Nanobody design against a bacterial ECF-type sigma factor

The target is a bacterial RNA polymerase ECF-type sigma factor: MNKQRQTYLLFRIRMYKDQDAFAQLHKAYYDRVFRFILLKTPTRQDAEDIANDTFVRLWRYITTTPVTEFTGLVYKISQRTIAAFYRERGVESVELDENVVQLSLPGASSIEMEVDAGLQKDKLLYLIGKLKDEYKDALFMRYVEQMSVAEIAEALDKRAGGVRVLLHRAKKALHNIIEENETVGKTIKEFDK

The starting nanobody, numbered sequentially along its chain: QVQLQESGGGLVQSGGSLRLSCAASRNILEFNTMGWYRQAPGNQRELVASITSDGRITYVDSVKGRFTISRDIAENTVYLQMNSLNPEDTAVYYCKGLQYLILTHLAYWGKGTQVTVSS

Folding the sequences together gives this model.
């Protein structure tokens, strides 16, 4: 979906509460947002519930508020919806310390099975998952979702300068992990362009 | 809904023993790590013992040789056997389950059970 069409649909939603316009945005973003939520939730059912709630909240927001970075807004609302879901259930999102290697990722075999289906993005996602949490979202948004710095800044509620510093550090950490895997390194360089 | 429920706390004399239980509402092997934390008044919550899904066990130095973590996978329960208790072990003991997802890590906490060791 190009920016001109997106801007038109957002205008129709804000001015006329055009539900058909919203259905077009939902169709364009659902799979991307669902994938992001699924990687942060313990079950597919929870991910479906959170995705549905995300779009309900998105509708309420865009009918009342002007939007400048729509993709960033979608991911910002999805993260807030995930946080609310966990808060209601007494679940805490935690960051691992420098001993992440000691606590190996249990989803590694599941990710490797999907990568064996020939998708280099899935191998990149596995390697991102080995990094500290502050780097994971930024790298996922930049290299898997191909979001711009401005979109990531909106999604993470940060200034663009702060995002550039975060991405620089996160990319360096990722590069150190993937030096032995040239195929993934080439994929990252291609996405960075 | 994931729920962790501790039981087995209480008042015990110095040198005595208690066994804590943490019943999980789902298969405990879905957690990458389960364990016990404790918090005395005015202190931060601290790790006591943990067990990974593949069975690796870790203890904080102050409890090594006195406490034993174990589990019953069929009953979805993790245990902490506490022997040779002393007043410094007095705290609220919490069960924790840690689950690694691709883009985040989730901690699930029980409500805690009070352990009081008298002189």
């Amino acid at each position: 979906m190009n920016k001109q069409r997106q801007t038109y649909l957002l205008f129709r939603i804000r001015m006329y509460k055009d539900q058909d316009a919203f259905a077009q945005l939902h169709k364009a973003y659902y799979d991307r947002v669902f994938r992001f939520i699924l990687l942060k939730t313990p079950t597919r059912q929870d991910a479906e519930d959170i995705a549905n709630d995300t779009f309900v909240r998105l509708w309420r927001y865009i009918t009342t508020t002007p939007v400048t970075e729509f993709t960033g807004l979608v991911y910002k609302i999805s993260q807030r919806t995930i946080a609310a879901f966990y808060r209601e259930r007494g679940v805490e999102s935690v960051e691992l310390d420098e001993n992440v290697v000691q606590l190996s990722l249990p989803g590694a075999s599941s990710i490797e099975m999907e990568v064996d289906a020939g998708l280099q993005k899935d191998k990149l996602l596995y390697l991102i998952g080995k990094l500290k949490d502050e780097y994971k979202d930024a790298l996922f948004m930049r290299y898997v979702e191909q979001m711009s710095v401005a979109e990531i800044a909106e999604a993470l509620d940060k200034r663009a300068g702060g995002v550039r510093v975060l991405l620089h550090r996160a990319k360096k950490a990722l590069h150190n992990i993937i030096e032995e895997n040239e195929t993934v390194g080439k994929t990252i360089k291609e996405f960075d362009k | 809904q994931v729920q962790l429920q501790e039981s087995g706390g209480g008042l015990v004399q110095s040198g005595g023993s208690l066994r804590l239980s943490c019943a999980a509402s789902r298969n405990i092997l879905e957690f990458n790590t389960m364990g016990w934390y404790r918090q005395a008044p005015g202190n931060q919550r601290e790790l006591v013992a943990s067990i990974t899904s593949d069975g690796r066990i870790t203890y904080v130095d102050s409890v090594k040789g006195r406490f034993t973590i174990s589990r019953d996978i069929a009953e979805n329960t993790v245990y902490l056997q506490m022997n040779s208790l002393n007043p410094e072990d007095t705290a609220v003991y919490y069960c924790k389950g840690l689950q690694y997802l691709i883009l985040t890590h989730l901690a699930y906490w029980g409500k805690g059970t009070q352990v009081t060791v008298s002189s």

All structures and binding effects described here are computed predictions, and none has been measured.

1. What does Q99→M + Y100→V do in the binder's CDR3? The pair is predicted to improve binding. Q99 only grazes target loop residue P42, whereas M99 rests against it. Y100 touches target L96 and L103; the smaller valine keeps L96, which binder L98 now reaches too. Nonpolar side chains plausibly suit these nonpolar loop residues, though neither swap can be credited alone. This mutant becomes the working design.

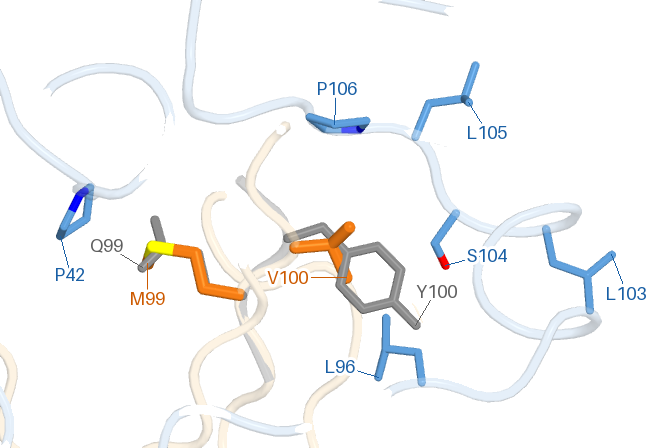
Q99→M + Y100→V near target P42, L96 and L103, with old side chains in gray, new ones in orange and target residues in blue. Only one of the repeated predictions is pictured each time, with dashes for its possible hydrogen bonds; a bond that most other predictions lack is treated as absent in the text.

2. How does L103→V fare in CDR3? By the model, this mutant is far less likely to bind. The binder's L103 nestles against the target's helical residues F36, L39, K40 and F140, and forms a backbone hydrogen bond with L39. With valine, no reliable pose emerges. A shorter side chain may fill this site poorly, and leucine stays.

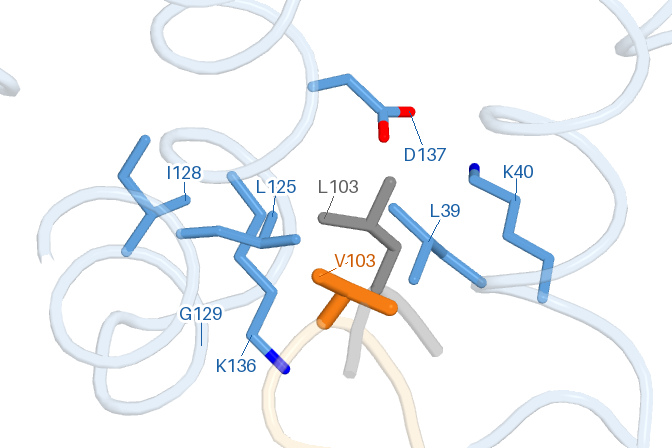
L103→V overlaid on the earlier design's pose, near target L39, K40, L125 and K136.

3. What happens with A107→K, further along CDR3? The result is a large predicted loss. Lysine keeps alanine's backbone hydrogen bond to target E92 and its contact with V94, and adds a salt bridge to E92. However, binder framework residue W109 loses its own hydrogen bond to E92. Lysine may compete for that glutamate, so an added charge pair need not be a net benefit. Alanine is retained.

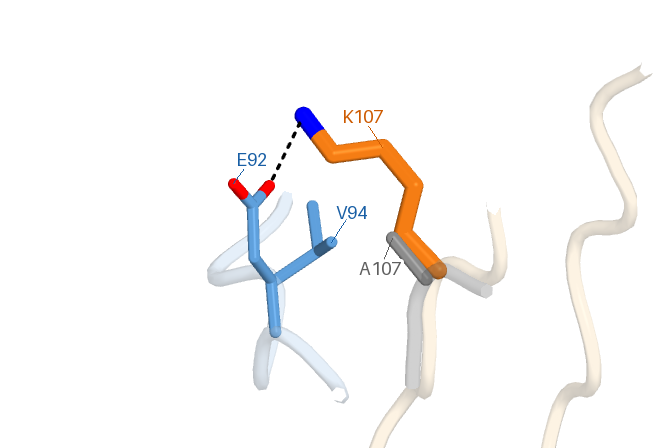
A107→K beside target E92 and V94.

4. What about L103→Y? It is predicted to impair binding severely. Leucine's fit against target F36, L39, K40 and F140 gives way to a complex the model cannot place with confidence. Tyrosine's rigid ring and polar hydroxyl may be hard to accommodate in this largely nonpolar site. The working design is unchanged.

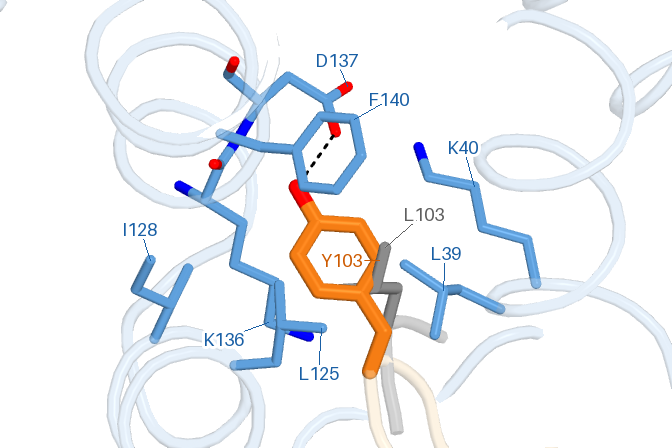
L103→Y among target L39, K40, K136 and F140.

5. And L103→I? This mutant is also much less likely to bind, by the model, and has no dependable pose. Isoleucine matches leucine in size and oiliness but, like valine, branches next to the backbone. Together, the swaps suggest that the site around target L39 selects for leucine's particular shape, so leucine remains.

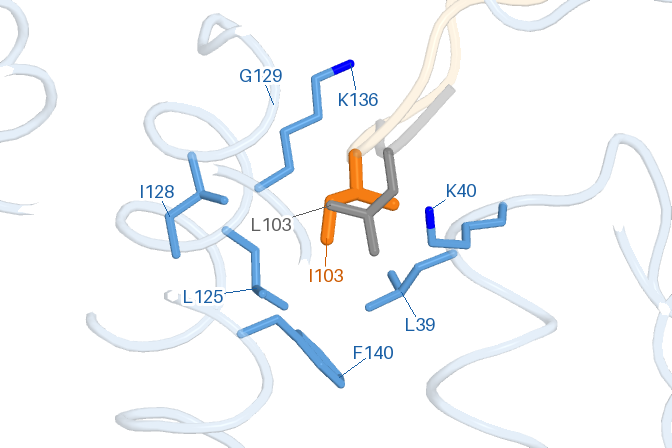
L103→I among target L39, K40, I128 and F140.

6. What follows from N32→D + T104→Y? The model predicts a steep loss. In the working design, N32 in CDR1 touches target S104, and T104 in CDR3 lies against target K40. The mutant's placement is uncertain. Either the new negative charge or the bulky ring could be responsible, and neither swap is kept.

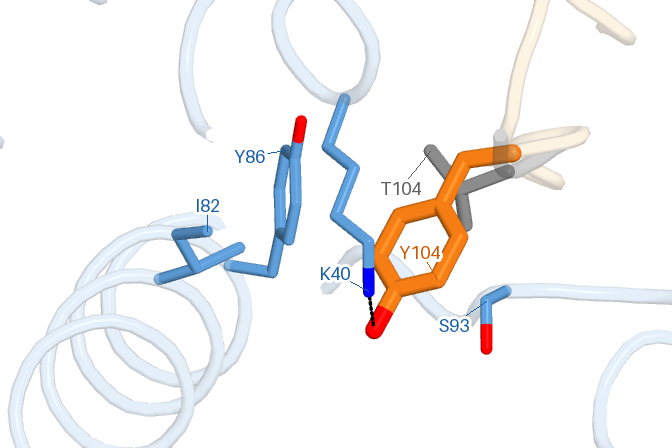
T104→Y near target K40, I82, Y86 and S93.

7. How does L103→E + A107→V compare with the working design? It is predicted to bind far worse. No trustworthy pose replaces leucine's contacts around target L39 or alanine's with E92 and V94. Putting a charge in leucine's nonpolar site is probably costly, but valine at 107 could also contribute. Both swaps are dropped.

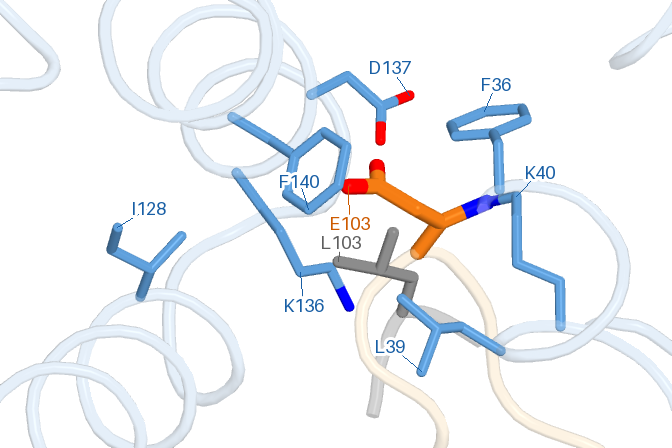
L103→E among target F36, L39, K40 and F140.

8. What is the effect of H105→N in CDR3? It brings a predicted gain. Histidine makes a backbone hydrogen bond with target V94, touches V94 and L96, and hydrogen-bonds to D133 and K136. Asparagine gives up the D133 and K136 bonds here but keeps the rest, and its side chain adds a hydrogen bond to the V94 backbone. The compact amide may hold this target loop more snugly. This mutant is the new working design.

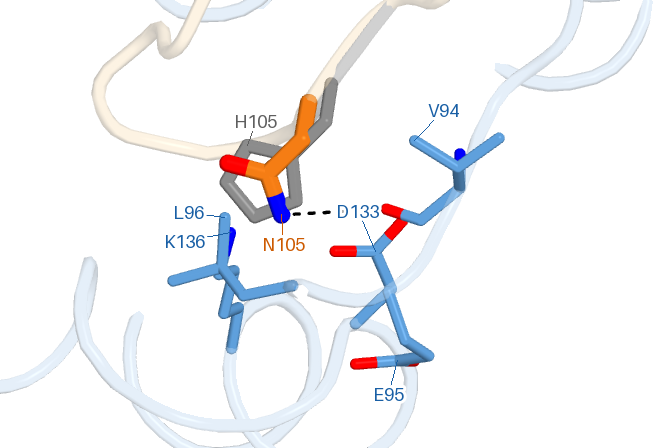
H105→N near target V94, L96, D133 and K136.

9. Where does N105→Y + L106→A lead? Binding is predicted to be greatly impaired, and the model finds no convincing pose. Tyrosine removes the amide that bonds to the target V94 backbone, while alanine removes most of the side chain that leans on target Y86 and V91. Crowding at one position, a gap at the other, or both could explain the result. N105 and L106 stay.

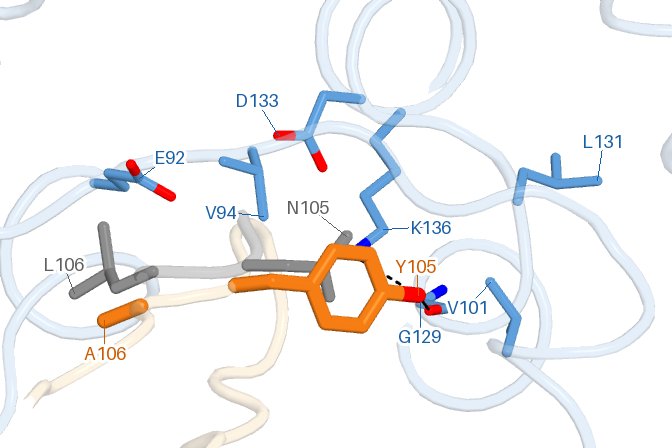
N105→Y + L106→A near target E92, V94, D133 and K136.

10. What does R56→S do in CDR2? Predicted binding is about the same. Arginine hydrogen-bonds to target Q102, while serine makes no lasting contact. That bond therefore seems to contribute little. The swap is not carried forward.

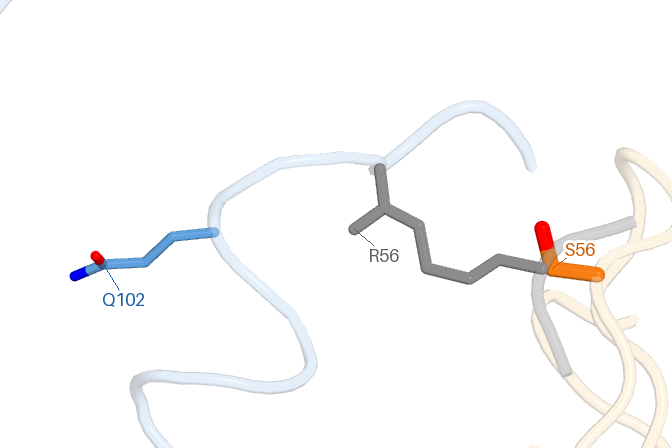
R56→S beside target Q102.

11. What if the CDR2 change is R56→S + T58→N? Again, the model sees essentially no difference. The bond from R56 to target Q102 disappears, and neither threonine nor asparagine at 58 engages the target consistently. These positions appear peripheral, and the working design stands.

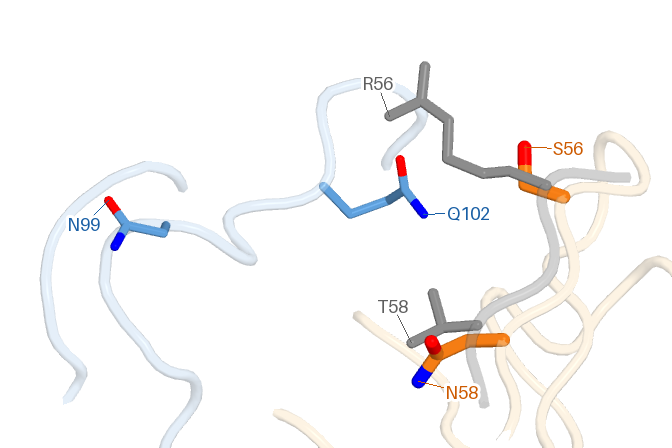
R56→S + T58→N near target N99 and Q102.

12. Back in CDR3, how does M99→I turn out? This mutant is predicted to bind much worse. Methionine rests on target P42, but isoleucine yields no reliable pose. Both methionine and the original glutamine are flexible and unbranched near the backbone, so isoleucine's early branch may disturb the CDR3 loop or its approach to P42. Methionine is kept.

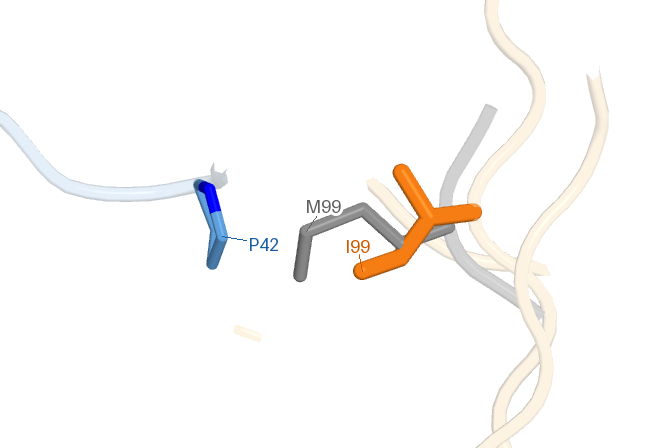
M99→I overlaid on the earlier design's pose, beside target P42.

13. What comes of L106→Q in CDR3? The swap gives a large predicted loss. Leucine sits against target Y86, on a helix, and V91, in a loop; with glutamine, the complex is no longer confidently placed. The side chains are similar in size, which suggests that this patch needs a nonpolar partner. Leucine stays.

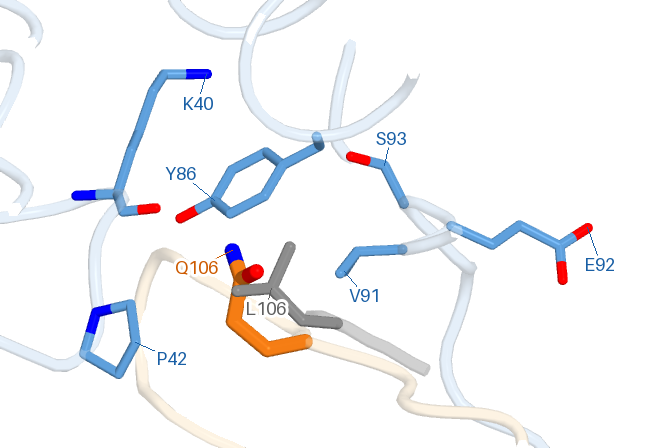
L106→Q overlaid on the earlier design's pose, near target P42, Y86 and V91.

14. What does E30→S + T104→M change? The mutant is more likely to bind, by the model. Position 30, in CDR1, has no persistent target contact before or after. In CDR3, methionine keeps threonine's contact with target K40 and extends to the helical residues I82 and Y86, although binder A107 loses touch with target V94. That flexible, nonpolar reach is a plausible explanation, but neither swap is tested alone. Both enter the working design.

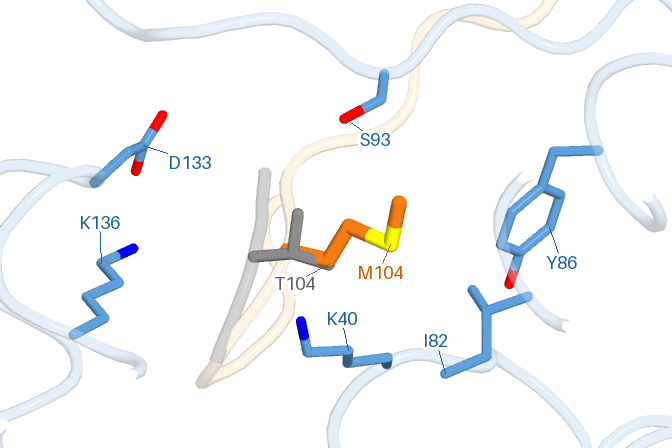
T104→M near target K40, I82 and Y86.

15. What about S53→N + D54→G in CDR2? Predicted binding hardly changes. S53 only brushes target S104, and asparagine makes no stable contact. Position 54 has no regular partner as either aspartate or glycine. With apparently little at stake here, neither swap is adopted.

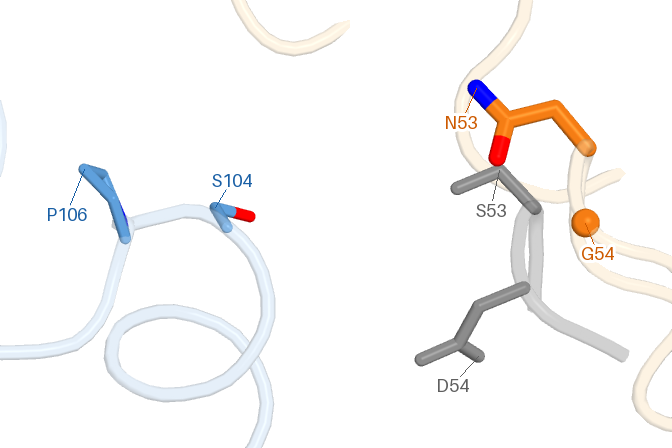
S53→N + D54→G near target S104 and P106.

The best design overall is mutant 14, carrying E30→S + Q99→M + Y100→V + T104→M + H105→N. It is predicted to bind far better than the starting nanobody, and its interface is modelled with confidence.

Its sequence is: QVQLQESGGGLVQSGGSLRLSCAASRNILSFNTMGWYRQAPGNQRELVASITSDGRITYVDSVKGRFTISRDIAENTVYLQMNSLNPEDTAVYYCKGLMVLILMNLAYWGKGTQVTVSS

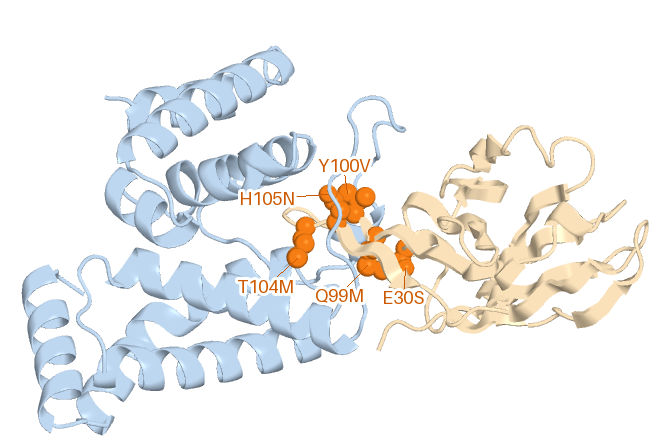
The final complex, with the target in pale blue, the binder in pale orange and side chains that differ from the start as orange spheres.

For this target, the predictions favor a mostly nonpolar CDR3 secured by backbone hydrogen bonds. Binder position 103 calls for leucine, which fits against target F36, L39, K40, K136 and F140. Beside it, binder L101 covers target K40, T41 and P42, and binder I102 meets target L39 and L125. Leucine is also preferred at 106, against target Y86 and V91. The best design places flexible methionines at 99, on target P42, and at 104, against target K40, I82 and Y86. Binder L98 and V100 share target L96.

Along the target loop from E92 to V94, the predictions favor compact side chains. Asparagine at 105 bonds to the V94 backbone and, in the final complex, to target D133. Alanine at 107 bonds to target E92 through its backbone, alongside the bond from binder W109.

The model argues against valine, isoleucine or tyrosine at 103, isoleucine at 99, glutamine at 106 and lysine at 107. Tyrosine at 104 or 105, glutamate at 103 and alanine at 106 are suspect, though each appears only alongside another swap. The CDR2 swaps tried make little predicted difference, so the shape and chemistry of CDR3 deserve the most care.